Side-chain changes in a minibinder against Atlantibacter MlaB

The starting design is an 81-residue minibinder that lays its strands across a largely helical face of MlaB, a putative phospholipid ABC transporter protein from Atlantibacter.

Target sequence: MADNLTWLREDDRLILRGELDQETVGALWEKREAAMSEVSVIDLYAIDRVDTSGLAMLLHLVQIGRQGGKHVSLAGISDKLTTLAKLYNLPADLIPVATS

Starting design: MSAEEIIEKIKEVAKKFGKVDIMLIESSNYAIASAMVKTPKGPKLVAFFYYNGKLYIKQDYDKMSEEKKKLVKEYRKALGQ

In silico complex, binder last:
Amino acid sequence: MADNLTWLREDDRLILRGELDQETVGALWEKREAAMSEVSVIDLYAIDRVDTSGLAMLLHLVQIGRQGGKHVSLAGISDKLTTLAKLYNLPADLIPVATS
Amino acid sequence: MSAEEIIEKIKEVAKKFGKVDIMLIESSNYAIASAMVKTPKGPKLVAFFYYNGKLYIKQDYDKMSEEKKKLVKEYRKALGQ
Repeated sequence: MADNLTWLREDDRLILRGELDQETVGALWEKREAAMSEVSVIDLYAIDRVDTSGLAMLLHLVQIGRQGGKHVSLAGISDKLTTLAKLYNLPADLIPVATS
Repeated sequence: MSAEEIIEKIKEVAKKFGKVDIMLIESSNYAIASAMVKTPKGPKLVAFFYYNGKLYIKQDYDKMSEEKKKLVKEYRKALGQ
């Protein structure tokens, strides 16, 4: 089944489910601007797996929201995602962690 | 290097492999560019990371499909890496 990444909206949250990697990000990439409309939180609690392409996808989503005037944050950041951020020398301000 | 110079450098290098979406972090002299490249098995997202004055392709080796490995190899050749 080609349903390894899905997303839905609940208020200002974009909730991602499944795997966020090079094989799954294509559909979300295609719809990234529409998906981020009026979003202030990207919810990752239901993401089972992330790779470098997934990290890049998330960073572009954050930037789209910021360009739309939103303070976008990530909720449910995994240890793997933190590790990837360190491996690629991401500036600390690129990963806006939600505190709620 | 100025933000405009960084953007132009990334566009010139990545342009020949597809459309590129660029995210620049001027305060840290850091940028991320992504190209969605069509392959026989579907589109693949290839990420470029710019820091320390150079453009890098960094990928998880255990998660990289054969199609993406070929793209990365071609991109590295184009970067002189």

On one side, binder Asp21, Ser34, Met36 and Leu45 surround target Trp29. On the other, binder Tyr30, Phe49 and Tyr51 meet the target segment from Tyr88 to Leu94. All structures and effects described here are computed predictions, assessed at the interface rather than measured. Each variant is made from and compared with the template, the best design so far. Residues belong to the binder unless marked as the target's.

1. Glutamate goes in place of Asp21, which lies against target Trp29 and forms a salt bridge with target Arg32. The change has essentially no predicted effect on binding, and the template stays. Glutamate keeps both contacts, so the site seems to tolerate a longer acid without benefiting.

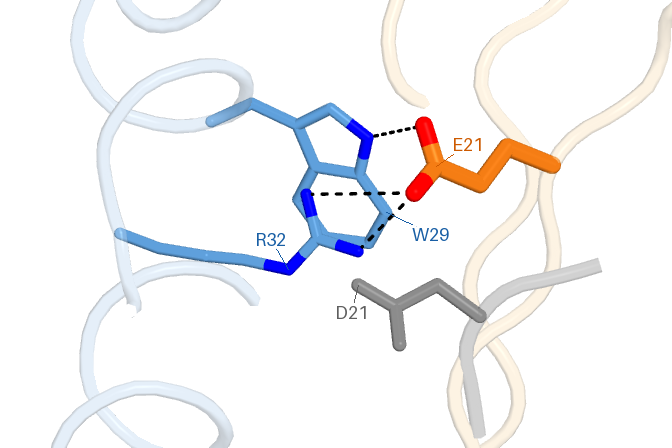
Glutamate (orange) in place of Asp21 (gray, with the old binder laid onto the new pose), beside target Trp29 and Arg32 (blue). Only one of the repeated predictions is pictured each time, with dashes for its possible hydrogen bonds; the text follows the consensus of the predictions, so the two can differ.

2. Asparagine goes in place of Lys58, a loop residue resting on target Tyr88. The variant is predicted to engage the target more strongly than the template does, and replaces it. Asn58 meets target Thr52, Gln59 gains contact and a backbone hydrogen bond with target Tyr88, and Ile32 reaches target Leu94. The shorter side chain may let its neighbor settle against the tyrosine.

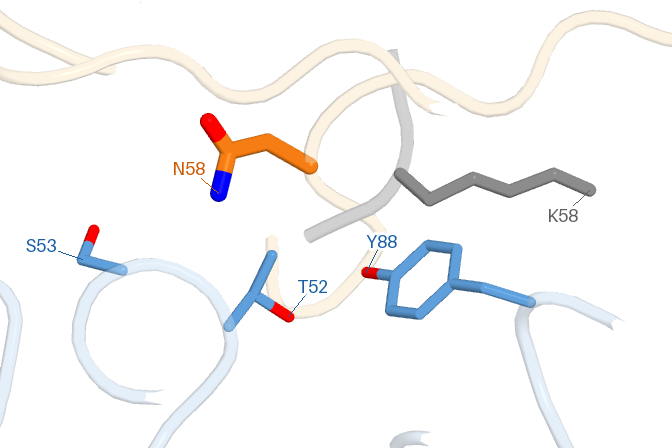
Asparagine in place of Lys58, with target Thr52, Ser53 and Tyr88.

3. Isoleucine goes in place of Met36, which touches target Trp29 from the second strand. The variant is modelled as affinity-lowering. Ile36 still touches the tryptophan, but Met23 loses target Arg32. A stiff, branched side chain probably fits around the ring less well than flexible methionine.

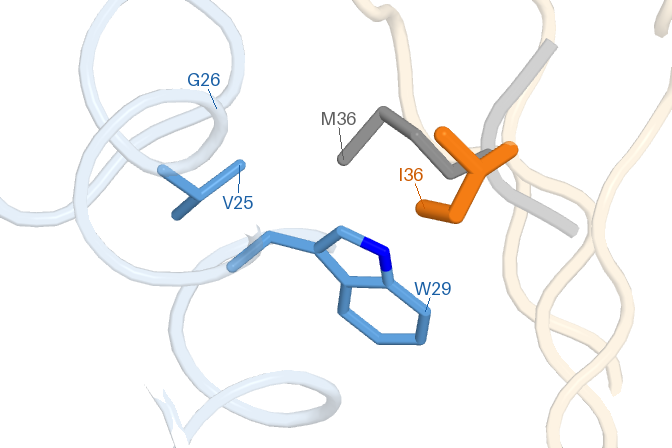
Isoleucine in place of Met36, with target Val25, Gly26 and Trp29.

4. Asparagine goes in place of Leu45, a third-strand residue nestled against target Val25, Trp29 and Ser53. The computed effect on binding is unfavorable. Asn45 hydrogen-bonds to the serine but leaves the valine and tryptophan, and Asp21 loses its salt bridge. A polar bond apparently cannot repay the lost nonpolar contact.

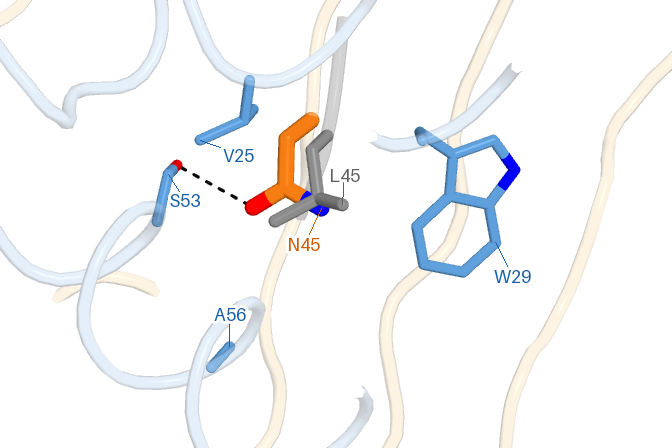
Asparagine in place of Leu45, with target Val25, Trp29 and Ser53.

5. This variant has asparagine in place of Asp60 and leucine in place of Met64, both loop residues. Asp60 hydrogen-bonds to the side chain and backbone of target Thr52, near the like-charged target Asp51, while Met64 grazes target Gln22. For binding, the prediction is strongly unfavorable. The variant cannot be placed reliably on the target, so no contacts explain the result, and neither change can be blamed alone.

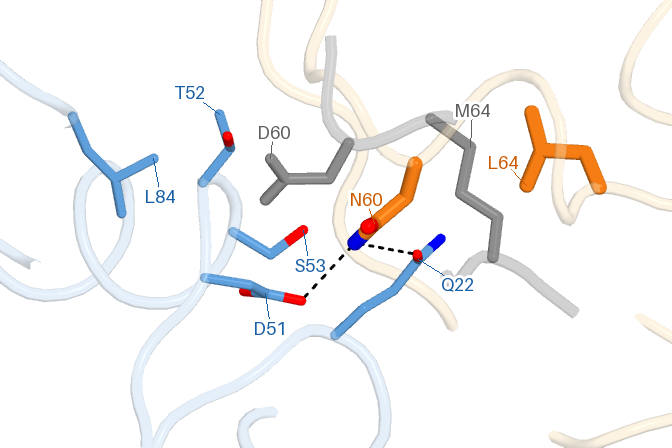
Asparagine in place of Asp60 and leucine in place of Met64, with target Gln22, Asp51 and Thr52.

6. Glutamate goes in place of Asp60, the partner of target Thr52, and glutamine in place of Lys63, a loop residue that makes a backbone hydrogen bond with target Gln22 and lies near target Lys80. The variant is expected to bind less strongly than the template. Glu60 loses the threonine bonds yet stays near target Asp51, and Gln63 makes no lasting contact. The lost bonds are a likely cause, though either change could be responsible.

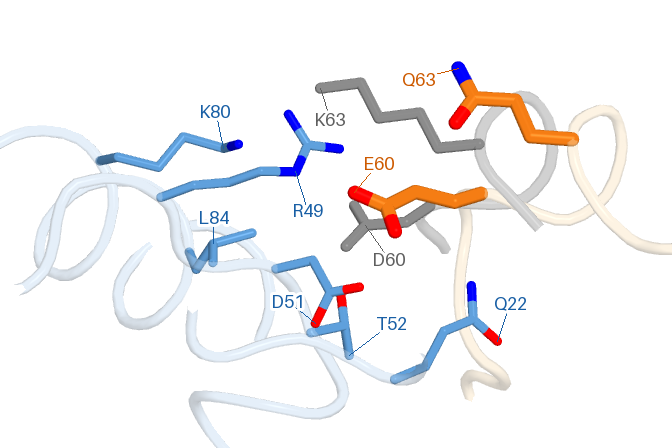
Glutamate in place of Asp60 and glutamine in place of Lys63, with target Gln22, Asp51, Thr52 and Lys80.

7. Isoleucine goes in place of Tyr51, which meets target Asn89 and Pro91 from the third strand. The variant is predicted to be affinity-enhancing and becomes the template. Ile51 keeps both contacts and adds target Leu90, suggesting that a compact aliphatic group fits this target loop better than a long aromatic one.

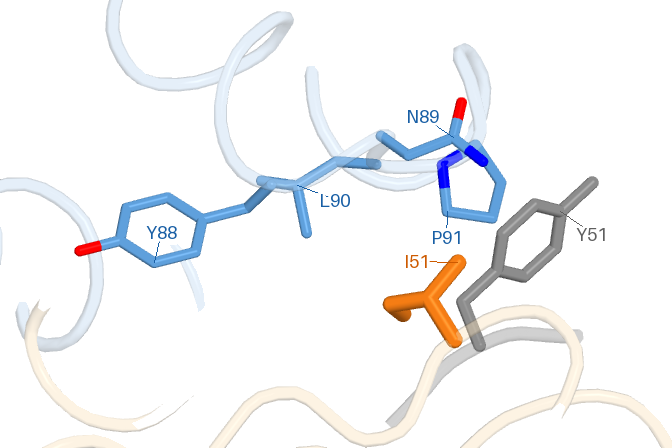
Isoleucine in place of Tyr51, with target Asn89, Leu90 and Pro91.

8. Glutamine goes in place of Leu45, which contacts target Val25, Trp29 and Ser53 and makes a backbone hydrogen bond with the serine. The modelled effect on binding is unfavorable. Gln45 reaches the valine and serine but loses the tryptophan and the bond. Even this longer amide seems a poor substitute for leucine's hydrocarbon tip.

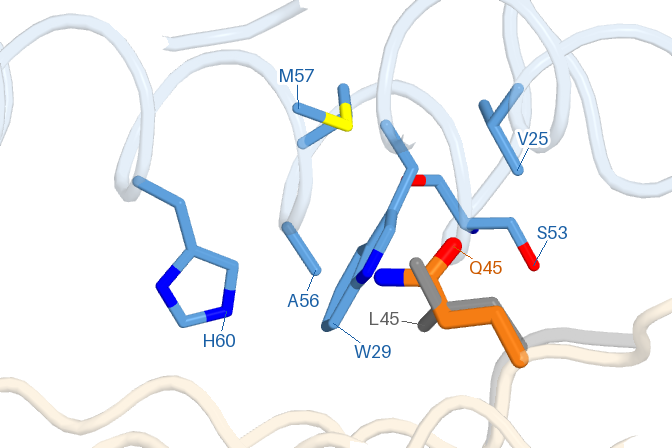
Glutamine in place of Leu45, with target Val25, Trp29 and Ser53.

9. Methionine goes in place of Gln59, a loop residue lying against target Leu87 and Tyr88, with a backbone hydrogen bond to the latter. The binding prediction is unfavorable. Met59 preserves all these contacts, and only the contact of Lys68 with target Gln22 disappears, which leaves the result largely unexplained.

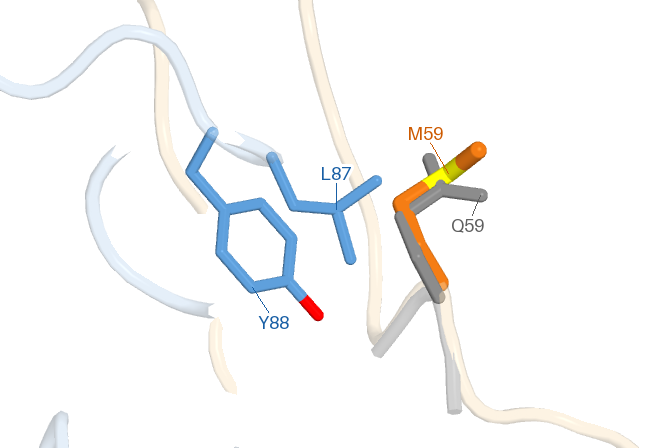
Methionine in place of Gln59, with target Leu87 and Tyr88.

10. Asparagine goes in place of Leu24, a first-strand residue that just brushes target His60. The variant is predicted to engage the target less strongly than the template does. Asn24 skims target His60 and Gln63, while Asn58 loses target Thr52. The cost may be indirect, since asparagine generally supports a strand less well than leucine.

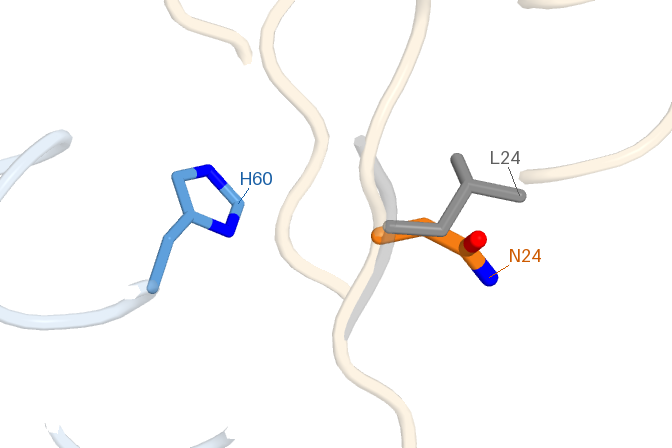
Asparagine in place of Leu24, with target His60.

11. Methionine goes in place of Tyr30, which covers target Pro91 and Leu94 from the second strand. The variant is computed to be affinity-lowering. Met30 retains both contacts, but Ile32 loses target Leu94 and Asp21 loses its bonds to target Trp29 and Arg32. The rigid ring may help seat the whole sheet.

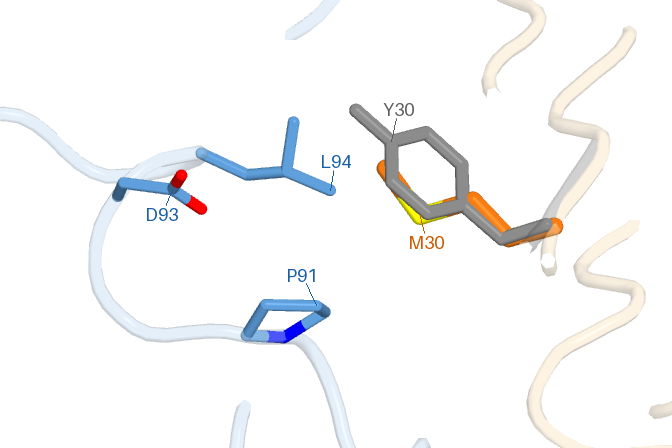
Methionine in place of Tyr30, with target Pro91, Asp93 and Leu94.

12. Isoleucine goes in place of Asp60, which hydrogen-bonds to target Thr52 beside target Asp51. The predicted effect on binding is unfavorable. Ile60 scarcely reaches the threonine and, despite gains elsewhere, Ile51 loses target Pro91 and Gln59 no longer rests on target Tyr88. The aspartate's hydrogen bonds appear to outweigh any charge repulsion.

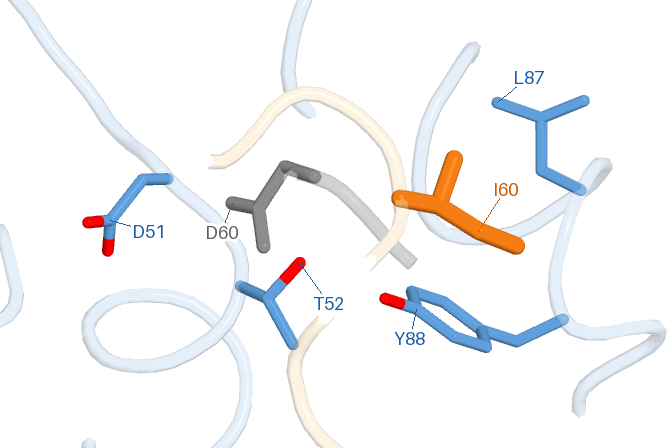
Isoleucine in place of Asp60, with target Asp51, Thr52 and Tyr88.

13. Arginine goes in place of Lys38, a second-strand residue with no consistent target contact, and histidine in place of Lys44, which forms a salt bridge from the third strand to target Glu23. For binding, the prediction is strongly favorable, and this becomes the template. Arg38 forms a salt bridge with target Glu30, while His44 has no steady partner. The new pairing may be better placed than the old, but neither change is tested alone.

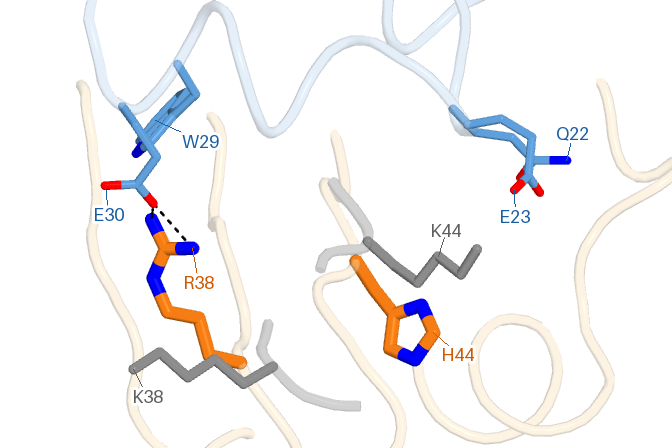
Arginine in place of Lys38 and histidine in place of Lys44, with target Glu23, Trp29 and Glu30.

14. Glutamate goes in place of Ile51, which contacts target Asn89, Leu90 and Pro91, and tryptophan in place of Gln59, which holds target Tyr88. The variant is expected to bind far less strongly than the template. Glu51 makes only a hydrogen bond to target Asn89, and Trp59 hardly meets the tyrosine. Charge at a nonpolar site, excess bulk in the loop, or both could account for this.

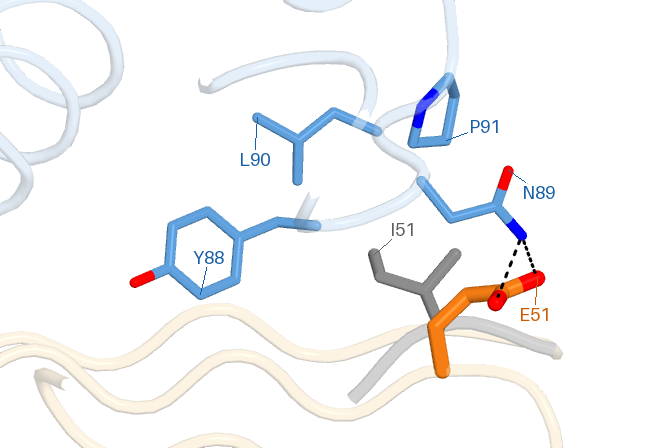
Glutamate in place of Ile51, with target Tyr88, Asn89, Leu90 and Pro91.

15. Lysine goes in place of Leu45, which sits among target Val25, Trp29 and Ser53. The variant is modelled as sharply affinity-lowering. Lys45 touches the valine and tryptophan but loses the serine, and Gln59 and Asp60 lose their hydrogen bonds to the target. A charge in this mostly nonpolar spot probably disturbs the fit well beyond it.

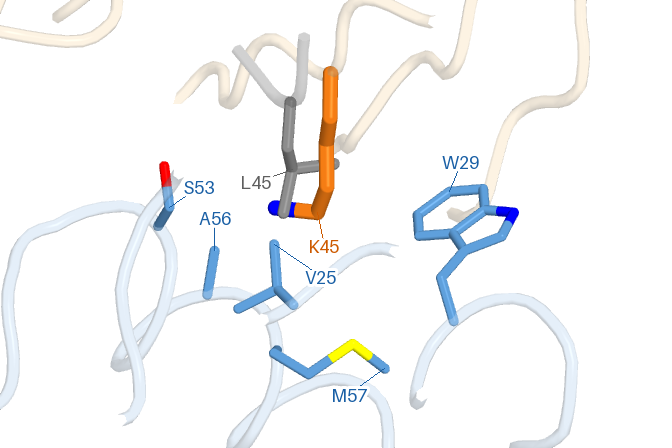
Lysine in place of Leu45, with target Val25, Trp29 and Ser53.

16. Tyrosine goes in place of Phe49, a third-strand residue set against target Thr52, Tyr88 and Leu90. The computed effect on binding is strongly unfavorable. Tyr49 hydrogen-bonds to the backbone of target Thr52 and Ala56, but Tyr30, Ile32 and Ile51 lose target Asp93, Leu94 and Pro91, respectively. Making room for the hydroxyl may shift the binder off that segment.

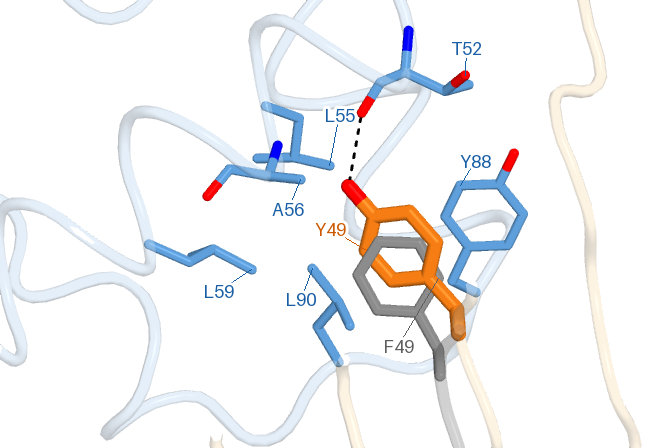
Tyrosine in place of Phe49, with target Thr52, Leu55, Ala56, Tyr88 and Leu90.

17. Leucine goes in place of Phe49, which touches target Thr52, Tyr88 and Leu90, and arginine in place of Lys68, which hydrogen-bonds from the second helix to target Ser53. The binding prediction is strongly unfavorable. Leu49 keeps only the tyrosine, and Arg68 trades the serine for faint contact with target Gln22 and Glu23. Both losses may matter, despite new contacts from His44 and Asn58.

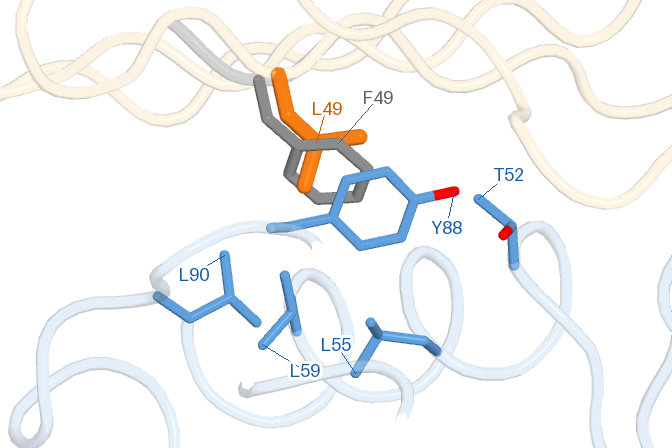
Leucine in place of Phe49, with target Thr52, Tyr88 and Leu90.

18. Lysine returns in place of Asn58, which now only skims target Thr52, Ser53 and Tyr88. The variant is predicted to engage the target less strongly than the template does. Lys58 regains target Tyr88 as Gln59 loses it, mirroring variant 2. This supports the idea that asparagine helps by leaving room for its neighbor.

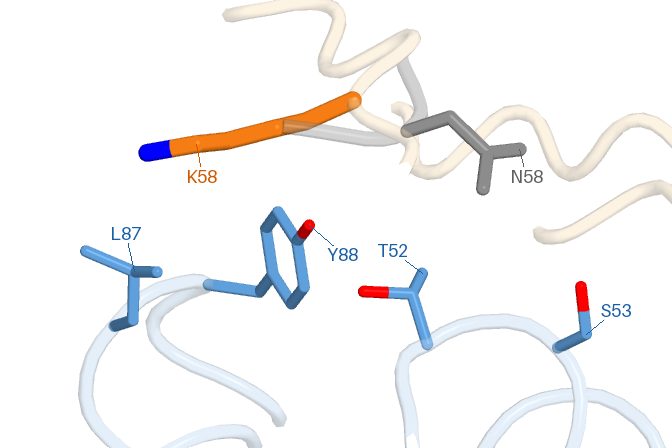
Lysine in place of Asn58, with target Thr52, Ser53 and Tyr88.

19. Leucine in place of Phe49, the ring against target Thr52, Tyr88 and Leu90, is now the only change. The variant is computed to be affinity-lowering. Leu49 again retains only the tyrosine, probably because it underfills the site. The drop is milder than in variant 17, suggesting that arginine in place of Lys68 adds a cost there.

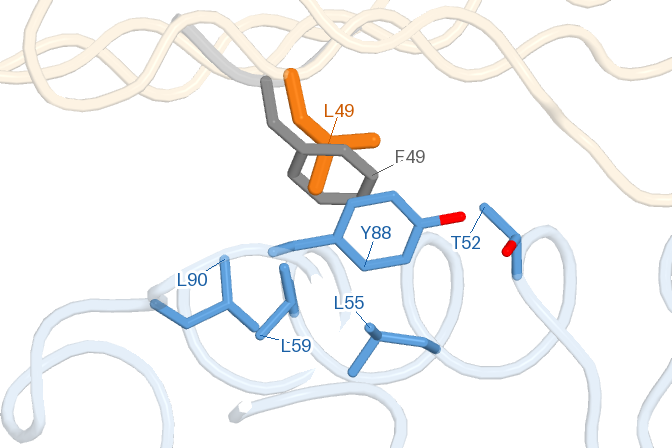
Leucine in place of Phe49, with target Thr52, Leu55, Leu59, Tyr88 and Leu90.

The best design overall is variant 13, which is predicted to bind far better than the start. It carries arginine in place of Lys38, histidine in place of Lys44, isoleucine in place of Tyr51 and asparagine in place of Lys58.

Final design: MSAEEIIEKIKEVAKKFGKVDIMLIESSNYAIASAMVRTPKGPHLVAFFYINGKLYINQDYDKMSEEKKKLVKEYRKALGQ

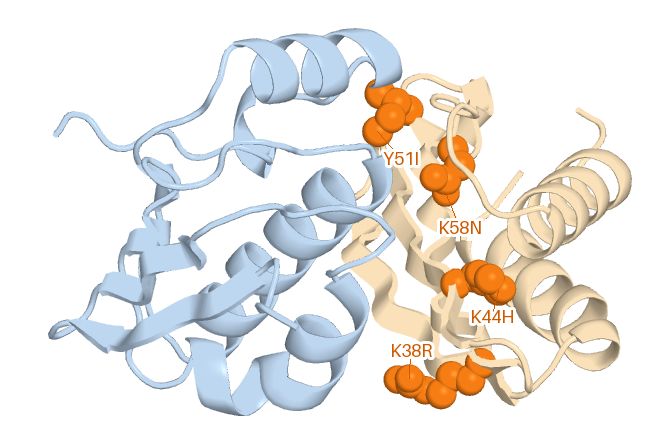
The final complex, with the target pale blue, the binder pale orange and the side chains that differ from the start as orange spheres.

The predictions favor a binder that closely fits two largely nonpolar patches on this target. Around target Trp29, they prefer hydrophobic Leu45 and flexible Met36. Along target Tyr88 to Leu94, they prefer the plain aromatic ring of Phe49, compact Ile51 and aromatic Tyr30.

Polar contacts complete the favored interface. Short, acidic Asp60 hydrogen-bonds to target Thr52, Gln59 holds target Tyr88 with small Asn58 beside it, and Lys68 reaches target Ser53. Either acid at binder position 21 pairs with target Arg32, while Arg38, favored together with His44, pairs with target Glu30.

The predictions argue against amides or lysine at binder position 45, a smaller or hydroxyl-bearing side chain at 49, lysine at 58, and removing Asp60 merely because a like charge is near. They also caution against trading a close nonpolar fit for an added hydrogen bond.